# Antibody Fv design against a MoaD/ThiS family protein

This site asks a binder to do two kinds of chemistry side by side: cover an exposed hydrophobic patch, and hold a glycine-rich C-terminal tail that offers mostly backbone polar groups. The target is a MoaD/ThiS family protein from a Sphingobacteriaceae bacterium. Nothing here is measured in the lab; every structure and outcome is a computed prediction.

Target sequence: MEDIRIDLYGVLAEIAGKQQLIYSNIKDIHSLKKKVNTNFPEMDAYNYIIAINNMIVHENVQIPLGSSIALMPPFSGG

Starting Fv: VH: EVQLQESGTELVKPGASVKISCKASGYTSTNYEMHWVKQRPEQGLEWIGYILAVTGKTKYNEKFKVKATLTADQSSSTAYMQLNSLTSEDSAVYFCKRNDLKKPDAEYWGQGTTLTVSS VL: DIELTQSPSSLSASLGGKVTITCKASQDVGLLFGWYQHKPGKGPRLLIHYTSHLHPGIPSRFRGSGSGRDYSFSISNLEGGDIATYYCLQNLNPVTFGGGTKLEIK

Predicted complex (target, then binder):
């Protein structure tokens, strides 16, 4: 399965107008952020946090097939 | 280093309004959310809402949507919360909290404003 | 709104000891869960965010854990400076807080 399911939280879900994104052909965190910020420019104003399989990542890493991805706003933000 | 200074303690009568201020020092950006939180001793903490400084857009907890009005003045780096039609239930400590949109670990709290509503 | 049931509402412990505070959510929360410390006269202080991650500057004797609806917070090697009220919170919009736990150290 090449599709990646991305759960959106807080203000990120409000910007996107939905709770989940489905993208294909995304291999690493850099590519993920680039596509998200291109599709939703307002999200680029936030330095949001990314979790892969409930583990927060701080650097560019490969996204394993079948991973669960979460994008979260700054913890106490809107 | 960002610091938030809230207005001083207020003693007001029922039915009145009050405007609490939260002034920031040590930064030049409007790229933040200013949140407000109510604390009552036996009821704990309640989130009131926030204002997005750059646009003035607000979001309120439905419980406070009529009670509170949030504004911000970018030229003075000050955010305000007005509380209307005061009752004894509004007696509480009110905190402002600033969250930077670009620094996910950066949050700053005011020292709290004590509001006492008494007849 | 997501209700957080925090337990206990107060507790007393000895210097050097350990305490555990729990918080149960009315629905699944995931990672957007945290813990604040509040002392009178000061603004709250974020201790734990994203369930188990220490906020910068917070010593590792503070610990958070949990998933789904069930969350736990502990303080080991208690110091006098830990006397405070502690609150859990979740931010699945809107933000809600637990009822708080008043910690005394004897």
């Amino acid at each position: 399965m090449e599709d990646i399911r991305i759960d959106l939280y807080g203000v990120l879900a409000e910007i996107a107008g939905k709770q989940q994104l489905i993208y294909s052909n995304i291999k690493d965190i850099h590519s993920l952020k680039k596509k998200v910020n291109t599709n939703f420019p307002e999200m680029d104003a936030y330095n949001y946090i990314i979790a892969i399989n409930n583990m927060i990542v701080h650097e560019n890493v490969q996204i394993p097939l079948g991973s669960s991805i979460a994008l979260m706003p700054p913890f106490s933000g809107g | 280093e960002v610091q938030l200074q809230e207005s001083g303690t207020e003693l007001v009568k029922p039915g009145a309004s009050v405007k609490i201020s939260c002034k920031a020092s040590g930064y030049t950006s409007t790229n933040y959310e200013m949140h407000w939180v109510k604390q009552r001793p036996e009821q704990g903490l309640e989130w009131i809402g926030y204002i997005l400084a750059v646009t003035g857009k607000t979001k309120y907890n439905e419980k406070f949507k009529v009670k509170a009005t949030l504004t911000a003045d970018q030229s003075s780096s000050t955010a305000y919360m007005q509380l209307n039609s005061l009752t004894s239930e509004d007696s509480a400590v009110y905190f402002c909290k600033r969250n930077d949109l670009k620094k996910p670990d950066a949050e700053y709290w005011g020292q709290g404003t004590t509001l006492t509503v008494s007849s | 709104d997501i209700e957080l049931t925090q337990s206990p509402s107060s507790l007393s412990a000895s210097l050097g000891g350990k305490v555990t505070i729990t918080c149960k959510a009315s629905q699944d929360v995931g990672l957007l869960f945290g813990w604040y410390q509040h002392k009178p006269g000061k603004g709250p202080r974020l201790l734990i965010h994203y369930t188990s991650h220490l906020h910068p500057g917070i010593p590792s004797r503070f610990r958070g854990s949990g998933s789904g609806r069930d969350y736990s917070f502990s303080i080991s090697n208690l110091e006098g400076g830990d006397i405070a009220t502690y609150y859990c919170l979740q931010n699945l919009n809107p933000v809600t807080f637990g009822g708080g736990t008043k910690l005394e150290i004897k």

Binder residues carry H: (heavy chain) or L: (light chain), and target residues have no prefix. Numbering is sequential along each chain. At the start, the light chain covers Y9, I49, I56, M72 and F75, CDR-H3 lies along D44 to N47, and both chains meet the tail, S76 to G78. Each round is compared with the working design, the best so far.

## Round 1: H:K97Y + H:K102H + L:H53W

Neither the working design nor this variant is clearly the better predicted binder, so the starting sequence stays. H:Y97 keeps the lysine's hydrogen bond to the S76 backbone, and L:W53 covers I56 as the histidine does. H:H102 holds its backbone bond to N47 but lets go of D44 and A45. Elsewhere, H:K57 gains a salt bridge to E14, so gains and losses may cancel.

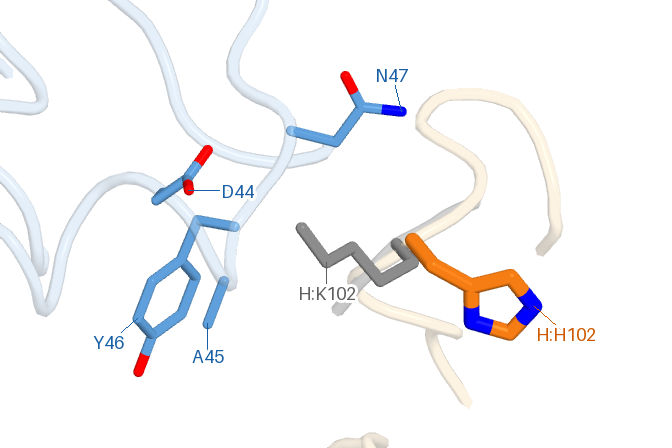
H:K102H beside D44, A45, Y46 and N47, with the old side chain gray, the new one orange and target residues blue. These views use one predicted model apiece and draw its polar contacts as dashes; the description keeps to bonds found in a majority of the models.

## Round 2: H:Y50F + L:Y50H + L:L92Q

This variant is predicted to destabilize binding and is dropped. It cannot be placed reliably on the target, so only the old contacts offer clues. H:Y50 rests against G78 and L:L92 against Y9. L:Y50, in CDR-L2, spans I49, I56, M72 and F75 while hydrogen bonding to the backbone of P73 and F75. Histidine seems too short for both jobs, though any of the mutations could contribute.

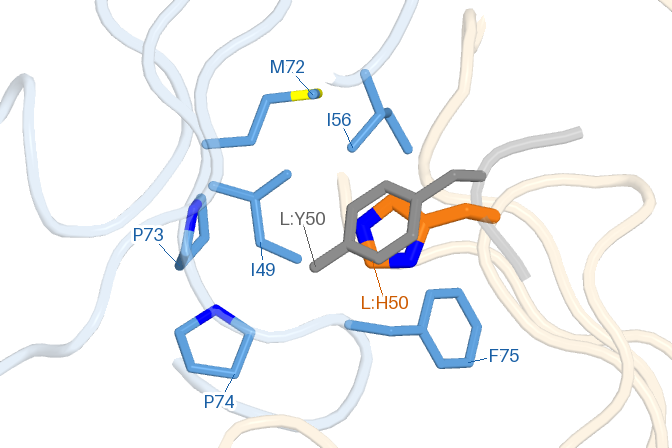
L:Y50H among I49, I56, M72 and P73 to F75.

## Round 3: H:P104S + L:H53Q

The computed verdict is a gain, and both mutations enter the working design. Their own contacts shrink: H:S104 only grazes N47, where proline lies against N47, I49 and P74, and L:Q53 loosens the contact with I56. However, H:K102 gains a salt bridge to D44, and H:D105 a hydrogen bond to the F75 backbone. Removing the rigid proline may let CDR-H3 settle differently, but neither mutation is tested alone.

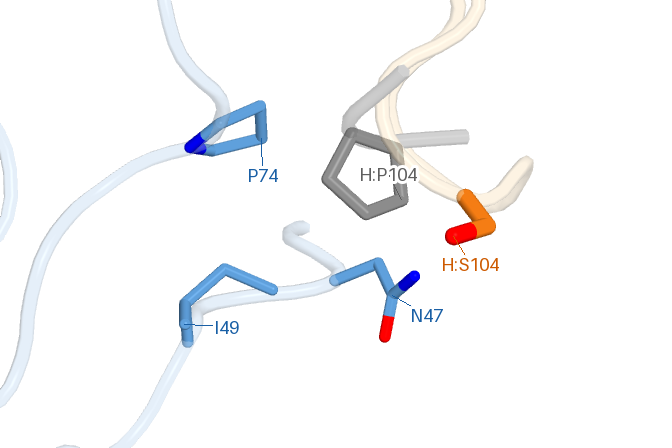
H:P104S near N47, I49 and P74.

## Round 4: H:L101P + L:Y50L + L:N91S

With these mutations, the binder is expected to fall far behind the working design, and its pose is uncertain. H:L101 contacts A45 and Y46 and forms a main-chain hydrogen bond with N47, which proline, lacking an amide hydrogen, could disrupt. Leucine cannot supply the hydroxyl of L:Y50, and serine shortens L:N91, which bonds to the G77 backbone. Their separate effects are unknown.

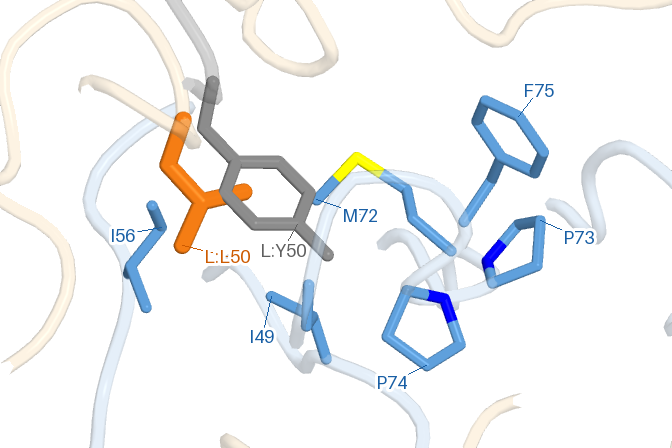
L:Y50L with I49, I56, M72 and P73 to F75.

## Round 5: H:L52N

Between the working design and this variant, the prediction favors neither, so the leucine stays. Both side chains merely brush Y46 from CDR-H2, which probably explains the tolerance. The H:D105 bond to F75 disappears at no evident cost.

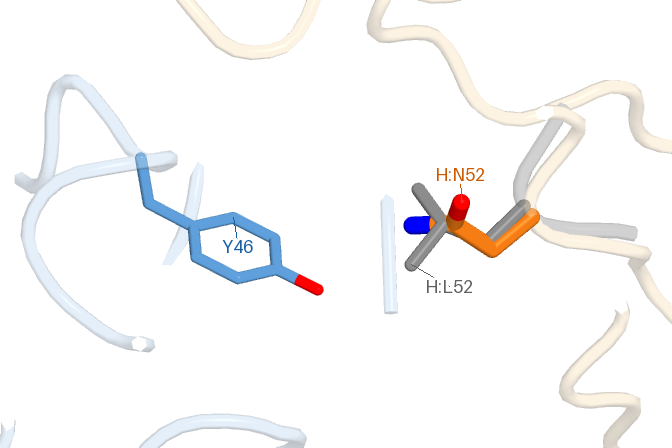
H:L52N next to Y46.

## Round 6: H:K103I + L:Y50T

This pair is predicted to be strongly destabilizing and yields no dependable pose. H:K103, in CDR-H3, has only a glancing contact with N47, whereas L:Y50 reaches across the hydrophobic patch. The much shorter threonine is therefore the likelier cause.

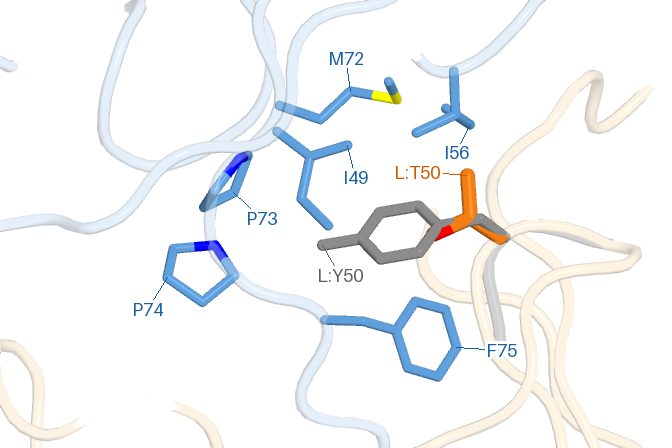
L:Y50T facing I49, I56, M72 and P73 to F75.

## Round 7: L:L89I + L:N91V

The computed verdict is neutral, and the working design stands. In CDR-L3, L:I89 keeps the leucine's contact with F75. L:V91 trades a hydrogen bond to the G77 backbone for packing against F75 and S76. Heavy-chain contacts also shift, with H:H35 gaining a bond to S76 and H:K102 losing its salt bridge.

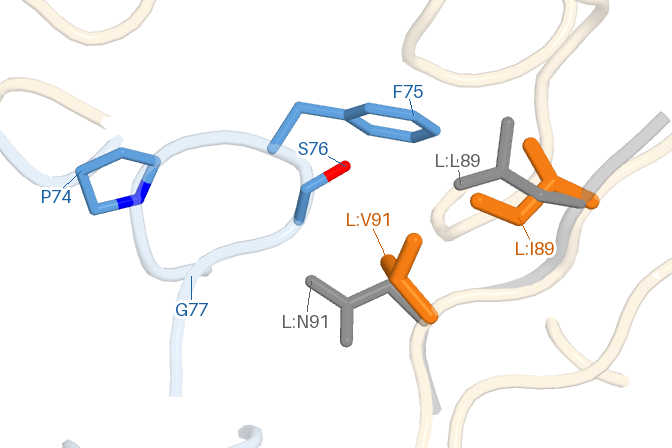
L:N91V and L:L89I along P74 to G77.

## Round 8: H:L101V + L:F33N + L:L89I

A binder carrying these mutations is expected to track the working design closely, and none is kept. H:V101 loses A45 but retains Y46 and the main-chain bond to N47, which suggests that a smaller hydrophobe can serve here. L:I89 again meets F75, while L:33 hardly reaches it as either residue.

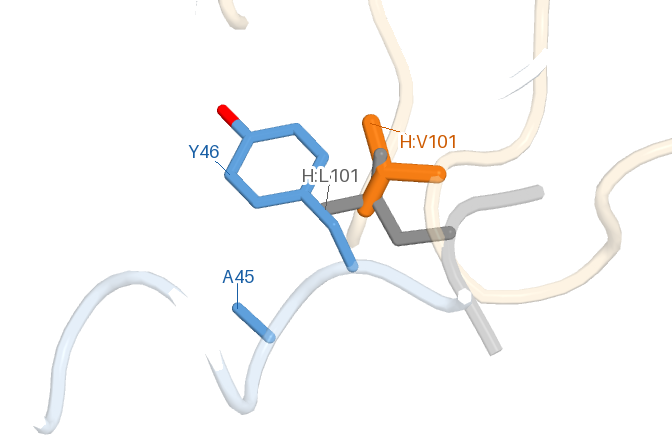
H:L101V beside A45 and Y46.

## Round 9: H:Y50M + L:Y50K

Of the two, the working design is by far the better predicted binder, and the variant finds no convincing pose. Methionine replaces the ring against G78, and lysine puts a charge where L:Y50 covers I49, I56, M72 and F75. Burying that charge is probably costly, although the mutations are not separated.

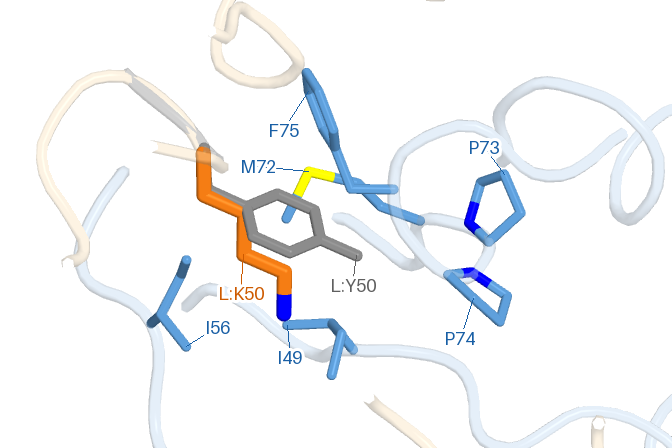
L:Y50K laid onto the earlier design's pose, with I49, I56, M72 and P73 to F75.

## Round 10: H:N99L

This mutation is predicted to stabilize binding and joins the working design. The CDR-H3 asparagine scarcely reaches G77, whereas leucine lies against P74. A nonpolar side chain suits the proline ring, and this packing apparently outweighs the lost H:D105 bond to F75.

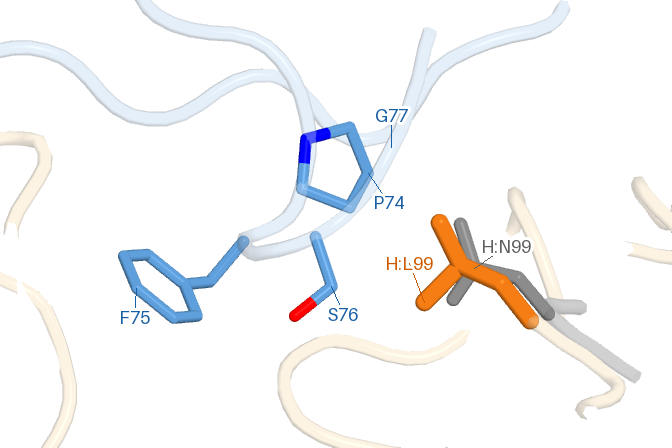
H:N99L alongside P74 to G77.

## Round 11: L:L31F

The computed verdict is a large loss, so the leucine remains. In CDR-L1, L:L31 sits against N54 and M72. Phenylalanine keeps M72, leaves N54 and reaches A51 and I56. These contacts do not explain so large a drop, though the rigid ring may fit the space poorly.

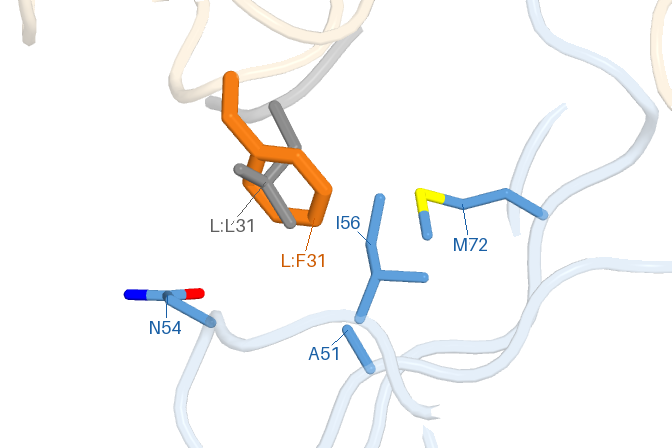
L:L31F among A51, N54, I56 and M72.

## Round 12: H:L52N + L:L89V + L:N91D

With this set, the binder is expected to outbind the working design, and all three mutations carry forward. L:D91 keeps the G77 backbone bond, adds one to the S76 backbone and presses against F75 and S76. L:V89 still meets F75, and H:N52 remains peripheral. H:N31 gains a bond to A45, while the heavy chain loses contacts with G78 and S76. Since H:L52N alone is neutral in round 5, the CDR-L3 pair is the likelier source.

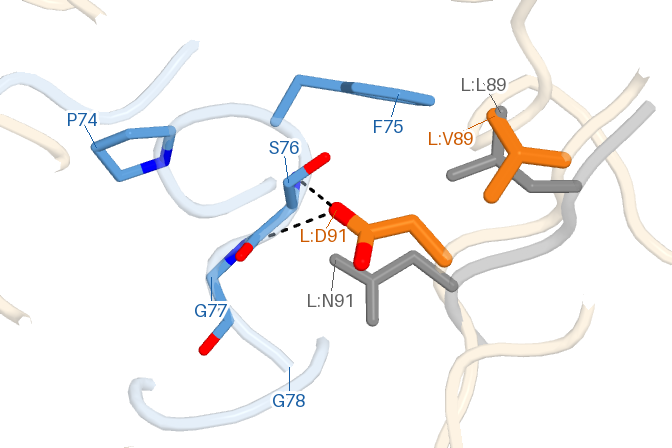
L:N91D and L:L89V along P74 to G78.

## Round 13: H:L99V

The working design is the better predicted binder of the two and keeps its leucine. Valine contacts S76 instead of P74, and H:S104 picking up P74 does not compensate. Hydrophobicity alone seems insufficient without the leucine's reach.

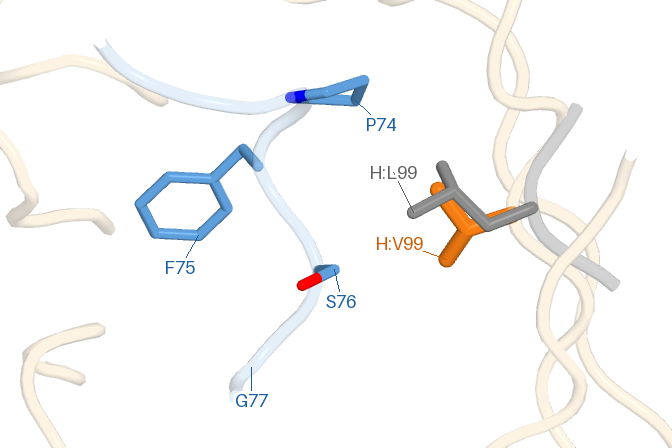
H:L99V near P74 to G77.

## Round 14: H:K59S + H:L99N + L:G34L

This combination is predicted to destabilize binding severely and is discarded. H:S59 loses the salt bridge to E14. H:N99 swaps P74 packing for a bond to the F75 backbone, undoing round 10. L:L34 meets F75 more fully than glycine, but framework residues L:L46 and L:H49 lose that ring, which suggests crowding. Each change could share the blame.

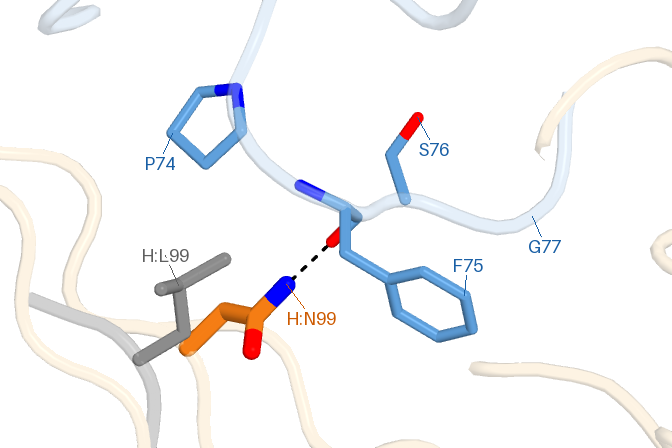
H:L99N beside P74 to G77.

## Round 15: H:Y50N + L:Y50W + L:Q53Y

The computed verdict is a loss, and the working design is unchanged. L:W50 covers the same hydrophobic residues as tyrosine but loses the backbone bonds to P73 and F75. L:Y53 adds a bond to the I56 backbone, and H:N50 gives up faint contacts with V11 and E14. The missing L:Y50 hydroxyl is a plausible cause, though it is not isolated.

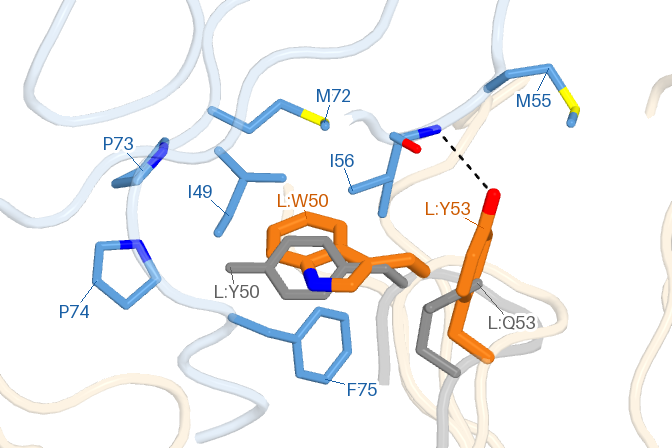
L:Y50W and L:Q53Y with I49, M55, I56, M72 and P73 to F75.

## Round 16: H:L101E

As long as this mutation is present, the binder is expected to do far worse than the working design, and no pose is trustworthy. Glutamate puts a charge where leucine lies against Y46, not far along the chain from acidic D44. Given the tolerance of valine in round 8, the position appears to need a nonpolar side chain.

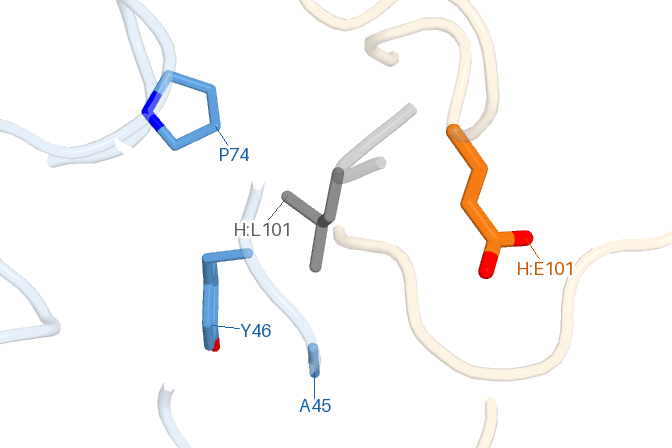
H:L101E laid onto the earlier design's pose, near A45, Y46 and P74.

## Round 17: L:Y50N

The prediction favors the working design over this variant by a wide margin. Asparagine retains only I56, losing I49, M72, F75 and the backbone hydrogen bonds, and L:D91 also releases G77. This single mutation isolates the tyrosine's importance, and suggests that its removal contributes to the earlier losses involving L:50.

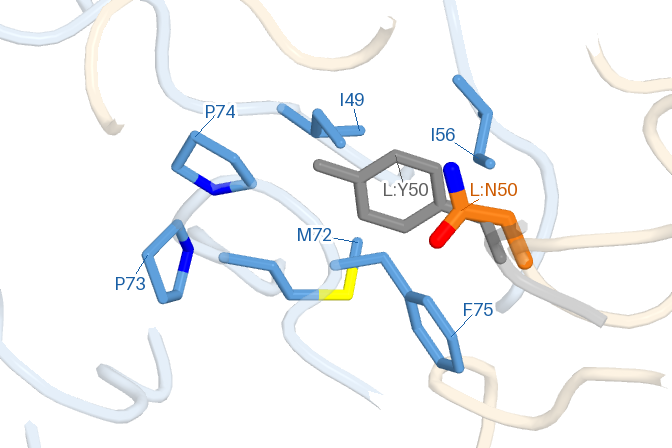
L:Y50N facing I49, I56, M72 and P73 to F75.

## Round 18: L:D91S + L:P94T

This pair is predicted to stabilize binding and is adopted. L:S91 keeps only the S76 packing, without the aspartate's hydrogen bonds, and L:94 makes no lasting target contact as either residue. Meanwhile, H:E33 regains G77 and the G78 backbone, and H:Y50 returns to G78. A smaller, uncharged residue or a more flexible CDR-L3 may let the tail sit closer to the heavy chain.

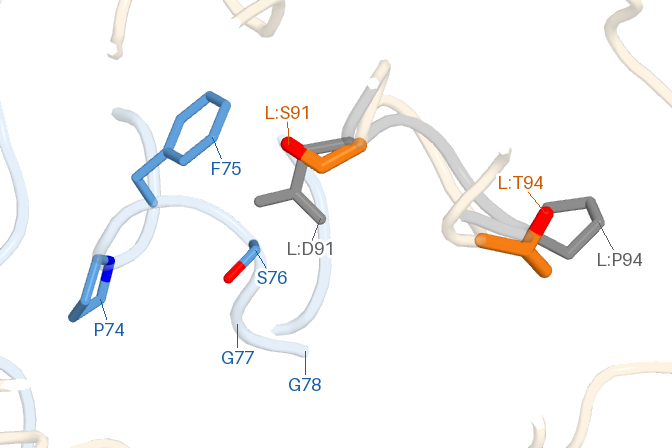
L:D91S and L:P94T with P74 to G78.

## The resulting design

The best design overall is the round 18 variant, which differs from the start by H:L52N + H:N99L + H:P104S + L:H53Q + L:L89V + L:N91S + L:P94T. It is predicted to bind far better than the starting Fv, with a confidently modelled interface.

Final Fv: VH: EVQLQESGTELVKPGASVKISCKASGYTSTNYEMHWVKQRPEQGLEWIGYINAVTGKTKYNEKFKVKATLTADQSSSTAYMQLNSLTSEDSAVYFCKRLDLKKSDAEYWGQGTTLTVSS VL: DIELTQSPSSLSASLGGKVTITCKASQDVGLLFGWYQHKPGKGPRLLIHYTSQLHPGIPSRFRGSGSGRDYSFSISNLEGGDIATYYCVQSLNTVTFGGGTKLEIK

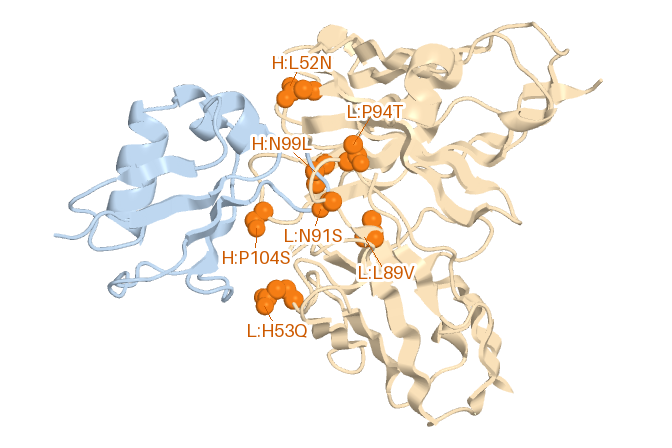
The final complex, with the target pale blue, the binder pale orange and side chains that differ from the start as orange spheres.

## What this target wants from a binder

The predictions favor tyrosine at L:50, its ring covering I49, I56, M72 and F75 and its hydroxyl available to the target backbone. Every variant replacing it fares worse. They also favor leucine at H:99 against P74, leucine at L:31 against N54 and M72, and a nonpolar residue at H:101 that contacts Y46 and preserves the main-chain bond to N47.

Around this core, the best model holds F75 with L:L46, L:H49 and L:V89, and Y9 with L:L32 and L:L92. H:K57 and H:K59 pair with E14, H:K102 pairs with D44, and H:K97, H:E33 and H:Y50 meet the tail. Serines at H:104 and L:91 accompany predicted gains, but only in combinations, while H:52, L:53 and L:89 appear tolerant.

Single mutations argue against glutamate at H:101, phenylalanine at L:31, and valine or asparagine at H:99. Proline at H:101 and bulk at L:34 are suspect on weaker evidence. Throughout, the predictions reward fit more consistently than added contacts.